# Mutating a nanobody against a transglycosylase SLT domain protein

The target is a transglycosylase SLT domain-containing protein from the Bacteroidota/Chlorobiota group, or possibly one domain of it: MKKIIMLLYILAVTTQAGFCPNREKELIIVASEPIKPYQRLIYAVGMVESSLDTLAYNPVEKATGYFQVRPIRLKDFNDRTGKKYKLGDMYDYYKAEEVFLYYATLDLEKTAKAWNGSGYKTEKYWQKVKKYLQ

The starting binder is a nanobody: QVQLQESGGGLVQPGGSLRLSCAASGSLSSFFFTGWYRQAPGKQRELVAAILNYGRTDYADSVKGRFTISRDNAKNTVYLQMNSLKPEDTAVYYCTASRLGRDLSYWGQGTQVTVSS

The two are predicted to dock like this:
């Protein structure tokens, strides 16, 4: 009885709760036209930044998680939003997604380039991301 | 589950104004995208205006400066103020709200806007 209820609860949580994009590849998600380009962009950026690894860490830049959030980006987000996220929170995909989407616009190229930000070669970055959008 | 109901459409002369309302049956604050699309006869549905995460707004070029999107979180209602209306703005206007992840998009049934002399 309790094991059966636990199994049904786990299935309901994993199918209804927000989840990592890696899990989305294992689940069929029907997305509407309004959000489909952002779902594709999130996948593409994740491929370029971390190979979809929510636990990725680059110790040289301290870039953390699925989106490889850097400390200066997180500080800017916290300053603008009043949030108090720490770098270690960027391993939580949903917190990292919140940071990424804060900077999103309706222009996907501008969104991707702005995520690369003060990077040295935003056009090369965009070309990498664009390969995964198609 | 959230249900969306549009209102405020109608017939208006060129240069006139209308305010569309989209009442939601639940909170809109957790949605990444809240916005308005329109579809004219024989045309594809197109984005008109959106409220993105943290209240950032954006507009199709064809309506910039004429249309304003807003949200009243206390009333769970999204508005589209349409000024300086043109015959080209004639369409069915649809309210939508979207999350990323398991929760998909929600759509209203649409409201007709007709701009004619």
């Amino acid at each position: 009885m309790k094991k059966i209820i636990m199994l049904l609860y786990i299935l309901a949580v994993t199918t209804q709760a927000g989840f990592c994009p890696n899990r989305e590849k294992e689940l069929i998600i029907v997305a509407s036209e309004p959000i489909k380009p952002y779902q594709r962009l999130i996948y593409a950026v994740g491929m370029v930044e971390s190979s979809l690894d929510t636990l990725a860490y680059n110790p040289v830049e301290k870039a953390t998680g699925y989106f490889q959030v850097r400390p200066i980006r997180l500080k800017d987000f916290n300053d603008r939003t009043g949030k108090k996220y720490k770098l270690g929170d960027m391993y939580d995909y949903y917190k990292a997604e919140e940071v990424f989407l804060y900077y999103a616009t309706l222009d996907l190229e501008k969104t991707a380039k702005a995520w690369n930000g003060s990077g040295y070669k935003t056009e090369k970055y965009w070309q990498k991301v664009k390969k995964y959008l198609q | 589950q959230v249900q969306l109901q549009e209102s405020g459409g109608g017939l208006v002369q060129p240069g006139g104004s209308l305010r569309l309302s989209c009442a939601a049956s639940g909170s809109l604050s957790s949605f990444f995208f809240t916005g308005w699309y329109r579809q004219a006869p024989g045309k594809q549905r197109e984005l008109v205006a959106a409220i993105l995460n943290y209240g950032r707004t954006d507009y199709a070029d064809s309506v910039k400066g004429r249309f304003t999107i807003s949200r009243d979180n206390a009333k769970n209602t999204v508005y589209l103020q349409m000024n300086s209306l043109k015959p080209e703005d004639t369409a069915v206007y649809y309210c939508t709200a979207s999350r990323l992840g398991r929760d998909l998009s929600y759509w209203g049934q649409g409201t007709q806007v007709t701009v004619s002399s």

The site spans helical target residues, including P34, I35, Y38, E97, E98, L101 and Y102, and a loop carrying A104, T105 and L106. Much of it is hydrophobic, with acidic groups alongside. Numbering runs sequentially along each chain, without an antibody scheme, and all mutations are in the binder. Every structure and verdict here comes from computation, and none from measured affinity.

## Y to D at position 54, D to E at position 103

How does the starting design take this pair? It is predicted to be damaging. Binder Y54, in CDR2, lies against target F77, T81, E98 and Y102 and hydrogen-bonds to E98, while binder D103 has no steady partner. The candidate has no reliable pose. Trading a ring for an acid beside E98 is a plausible cause, though neither mutation is tested alone.

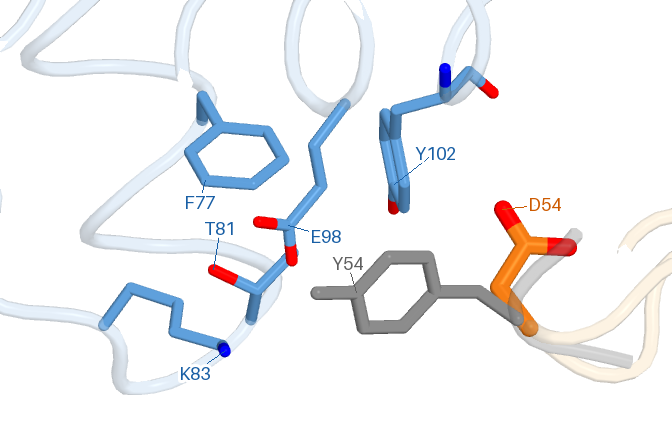
Y to D at position 54, overlaid on the earlier pose near target F77, E98 and Y102, with the old side chain gray, the new one orange and target residues blue. Each close-up shows one of several predicted models, with close polar atoms joined by dashes; the text goes by what most predictions agree on, which may be fewer bonds.

## G to R at position 101, S to T at position 105

What comes of enlarging these CDR3 residues? The pair is predicted to be advantageous and becomes the current lead. Binder G101 only grazes target Q39, whereas arginine reaches target Y94. Binder T105 gives up serine's hydrogen bond to target S32 and rests on P34. Either new contact could explain the gain.

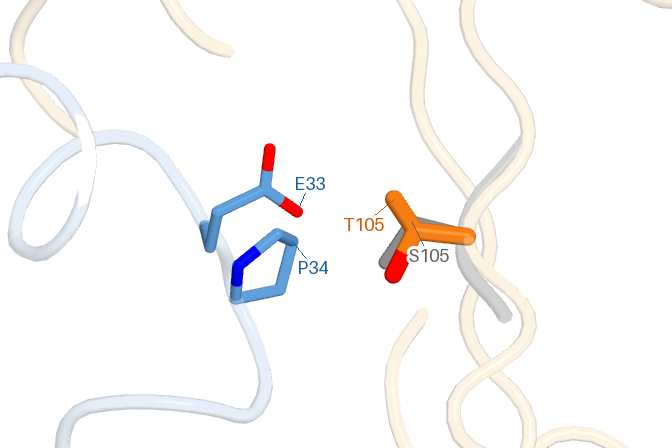
S to T at position 105 beside target E33 and P34, with the old binder overlaid on the new pose.

## S to A at position 98

Does removing a hydroxyl in CDR3 matter? It is predicted to be advantageous, and alanine is carried forward. The binder's serine touches target I35, while alanine touches P34 as well. A small nonpolar group probably suits this hydrophobic patch.

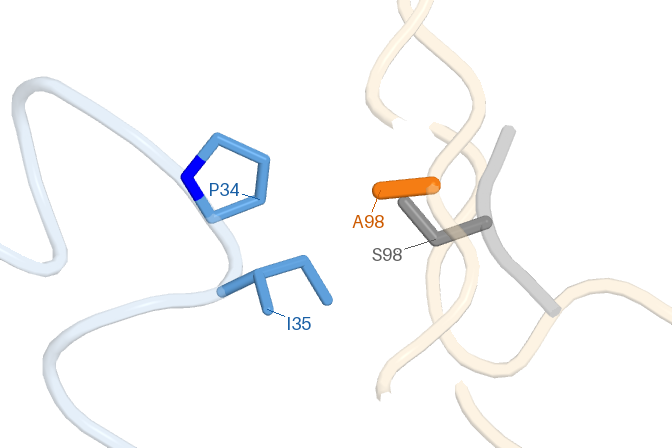
S to A at position 98, with target P34 and I35.

## F to Y at position 32, F to I at position 33

What happens when both CDR1 phenylalanines change? The mutations are predicted to be severely damaging. In the current lead, binder F32 meets target Y38 and L101, and binder F33 meets P34 and L106. No dependable pose emerges afterward. A buried hydroxyl or a poorly fitting branched side chain might be responsible.

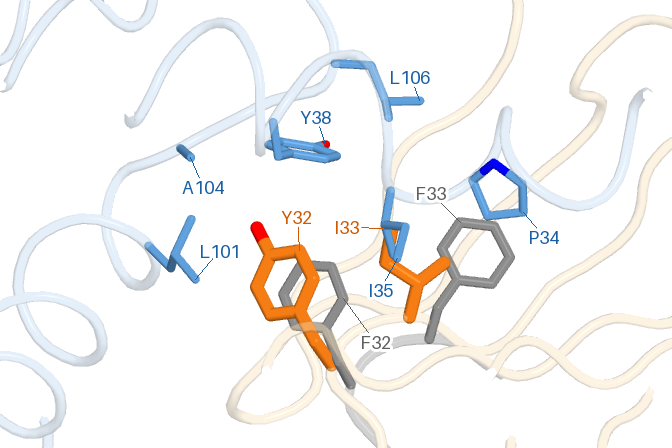
F to Y at position 32 and F to I at position 33, among target P34, Y38, L101 and L106.

## L to I at position 28

And a swap of isomers in CDR1? This is predicted to be tolerated, with no real difference, so the current lead stands. Neither side chain makes lasting contact with the target.

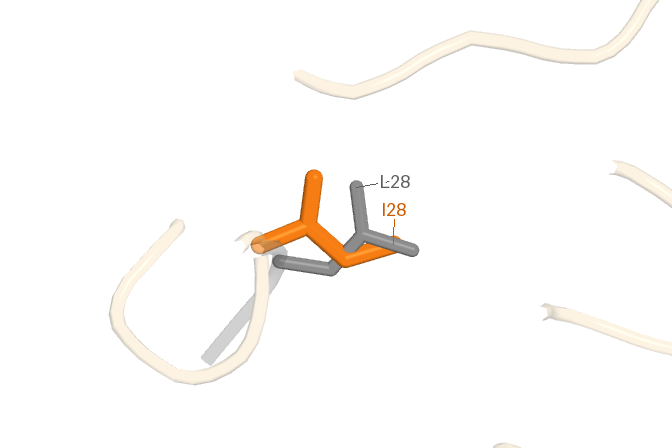
L to I at position 28, with no target residue close enough to draw.

## L to Y at position 52

How does a ring fare at this CDR2 position? The prediction is that it is highly damaging. Binder L52 sits against target T105, and with tyrosine the model finds no convincing pose. The larger, stiffer side chain may crowd the target's loop.

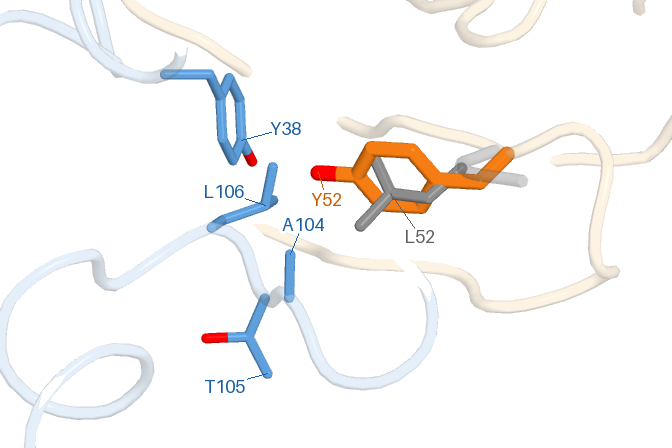
L to Y at position 52, overlaid on the earlier pose near target A104, T105 and L106.

## F to L at position 33

What about leucine here, on its own? It is predicted to be tolerated, but brings no gain and is not adopted. Binder L33 keeps the contact with target P34 and loses the one with L106, suggesting that the ring is dispensable.

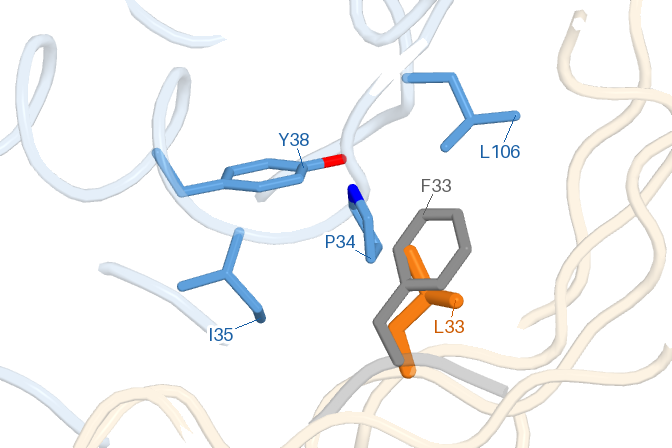
F to L at position 33, with target P34, I35, Y38 and L106.

## R to A at position 56, R to I at position 99

What follows from replacing these arginines? Together the mutations are predicted to be damaging. Binder R56 hydrogen-bonds to the backbone of target Y102 and A104, whereas alanine merely touches target T105. Binder position 99 only brushes target I35 either way. The pose shifts, pulling binder Y37 off target S32 and P34, and binder L47 off L106. The lost hydrogen bonds are the likelier cause.

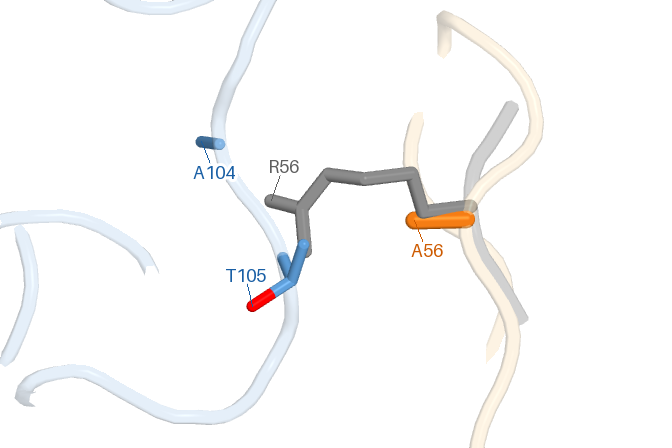
R to A at position 56 near target A104 and T105, with the old binder overlaid on the new pose.

## G to D at position 55, D to G at position 103

Does exchanging an acid and a glycine change anything? The exchange is predicted to be advantageous, making this candidate the current lead. Binder position 55 has no steady contact before or after, and position 103 loses its contact with target K36. The contacts do not explain the improvement.

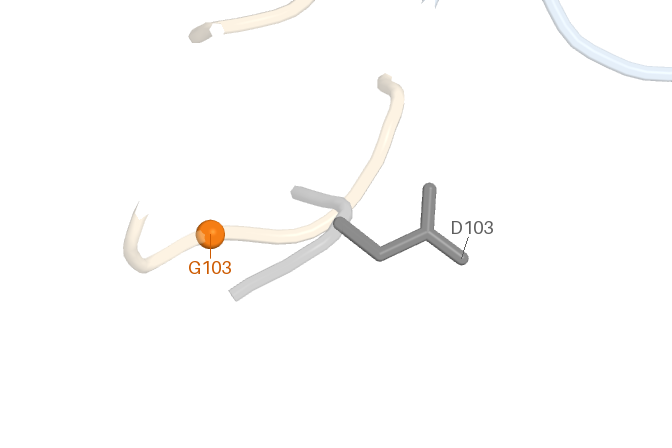
D to G at position 103, with the old binder overlaid on the new pose and no target residue near enough to draw.

## N to Y at position 53, L to H at position 100

How do new rings in CDR2 and CDR3 fare? This combination is predicted to be damaging. Binder Y53 settles against target E98 and L101, which asparagine hardly reaches. However, H100 loses the binder leucine's packing against target I42, E97 and L101 and its backbone hydrogen bond to Q39. The pose moves, and binder F32 leaves target Y38. Polar histidine may be a poor substitute in this largely hydrophobic spot.

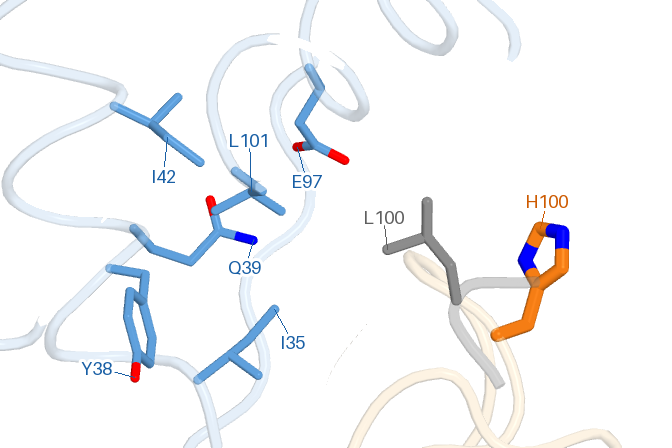
L to H at position 100, with target Q39, I42, E97 and L101.

## T to W at position 105

What does tryptophan do here? It is predicted to be very damaging. Binder T105 rests on target P34, and its replacement leaves no trustworthy pose. Since serine and threonine both fit, bulk is the probable obstacle.

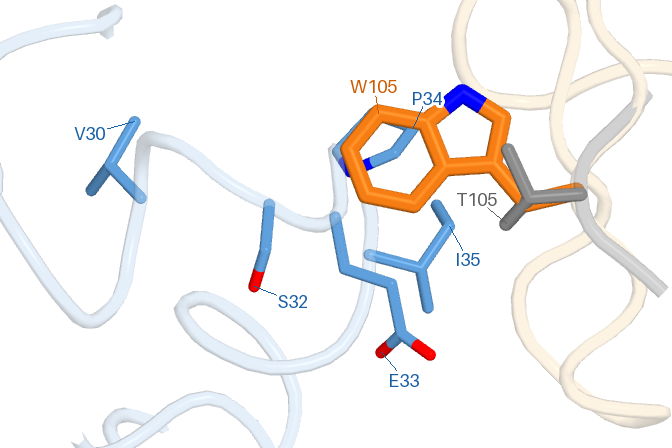
T to W at position 105, overlaid on the earlier pose near target S32, E33 and P34.

## D to N at position 58

Does neutralizing this CDR2 acid matter? The mutation is predicted to be damaging. Both binder residues touch target L106 and hydrogen-bond to its backbone, and asparagine also touches target T105. Nothing in these contacts accounts for the decline, though the negative charge may matter.

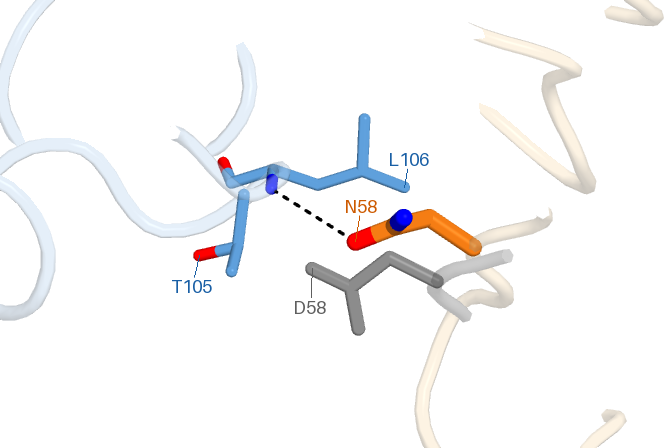
D to N at position 58, beside target T105 and L106.

## F to L at position 33, N to Y at position 53

What if these earlier mutations are combined? The result is predicted to be advantageous, and both enter the current lead. Binder L33 retains target P34 but gives up Y38 and L106, while binder Y53 turns a glancing contact with target L101 into firm packing. Binder R56 loses a hydrogen bond to the L101 backbone. Because L33 alone made no difference in an earlier lead, Y53 may be the contributor, but it is never tested alone.

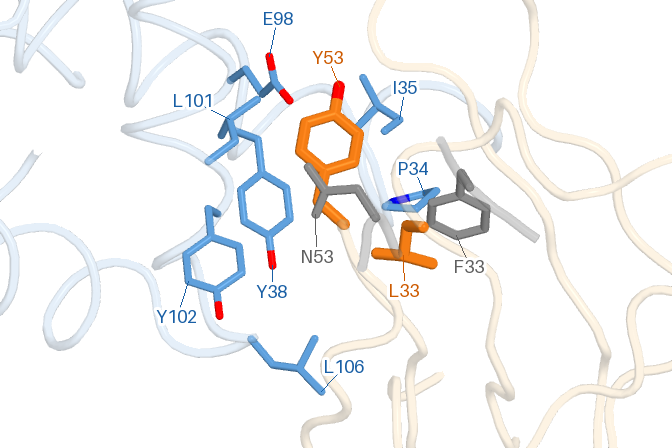
F to L at position 33 and N to Y at position 53, with target P34, Y38, L101 and L106.

## Y to L at position 53, A to S at position 98

What is the effect of leucine alongside a return to serine? The pair is predicted to be tolerated, leaving the current lead in place. Binder L53 still covers target L101, while binder S98 keeps I35 and loses P34. Given alanine's earlier advantage, opposing effects could be cancelling.

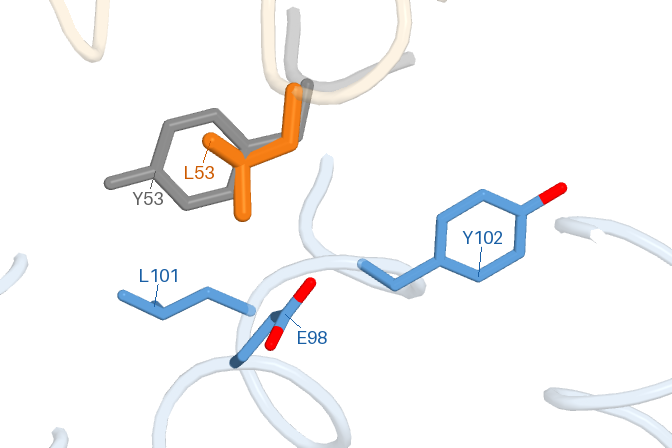
Y to L at position 53, near target E98, L101 and Y102.

## R to V at position 56

How does valine compare with arginine? It is predicted to be strongly damaging. Binder R56 lies along target Y102 and hydrogen-bonds to the backbone of Y102 and A104, but valine scarcely reaches Y102. As with alanine, the side chain probably lacks the necessary length and hydrogen-bond donors.

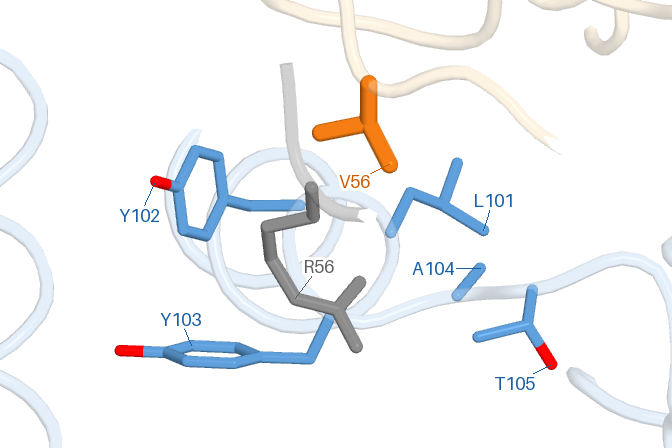
R to V at position 56, with target Y102, Y103 and A104.

## The resulting design

The best design carries L33, Y53, D55, A98, R101, G103 and T105: QVQLQESGGGLVQPGGSLRLSCAASGSLSSFFLTGWYRQAPGKQRELVAAILYYDRTDYADSVKGRFTISRDNAKNTVYLQMNSLKPEDTAVYYCTAARLRRGLTYWGQGTQVTVSS

It is predicted to be far better than the start, with a confidently modelled interface.

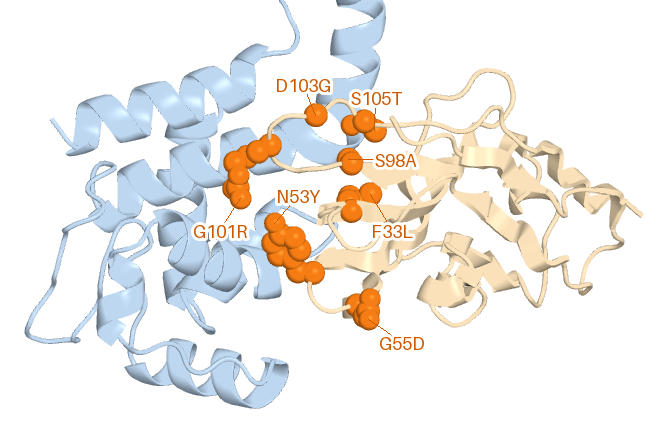
The final complex, with the target pale blue, the binder pale orange and side chains that differ from the start as orange spheres.

## What does this target want from a binder?

The predictions favor hydrophobic cover across the helices: binder F32 on target I35, Y38 and L101, binder L100 on I42 and L101, and tyrosine or leucine at binder position 53 on L101. Around target P34, they favor small residues at binder positions 98 and 105, with leucine or phenylalanine at 33.

The favored polar contacts are binder Y54 with target E98, binder R56 with the backbone of target Y102 and A104, and binder D58 with the L106 backbone. Binder R101 adds a modelled salt bridge to target E97.

The predictions argue against bulky rings at binder positions 52 and 105, short nonpolar residues at 56, and asparagine at 58. D54, H100 and the Y32 and I33 pair also look unfavorable in the binder, though that evidence comes only from combined mutations.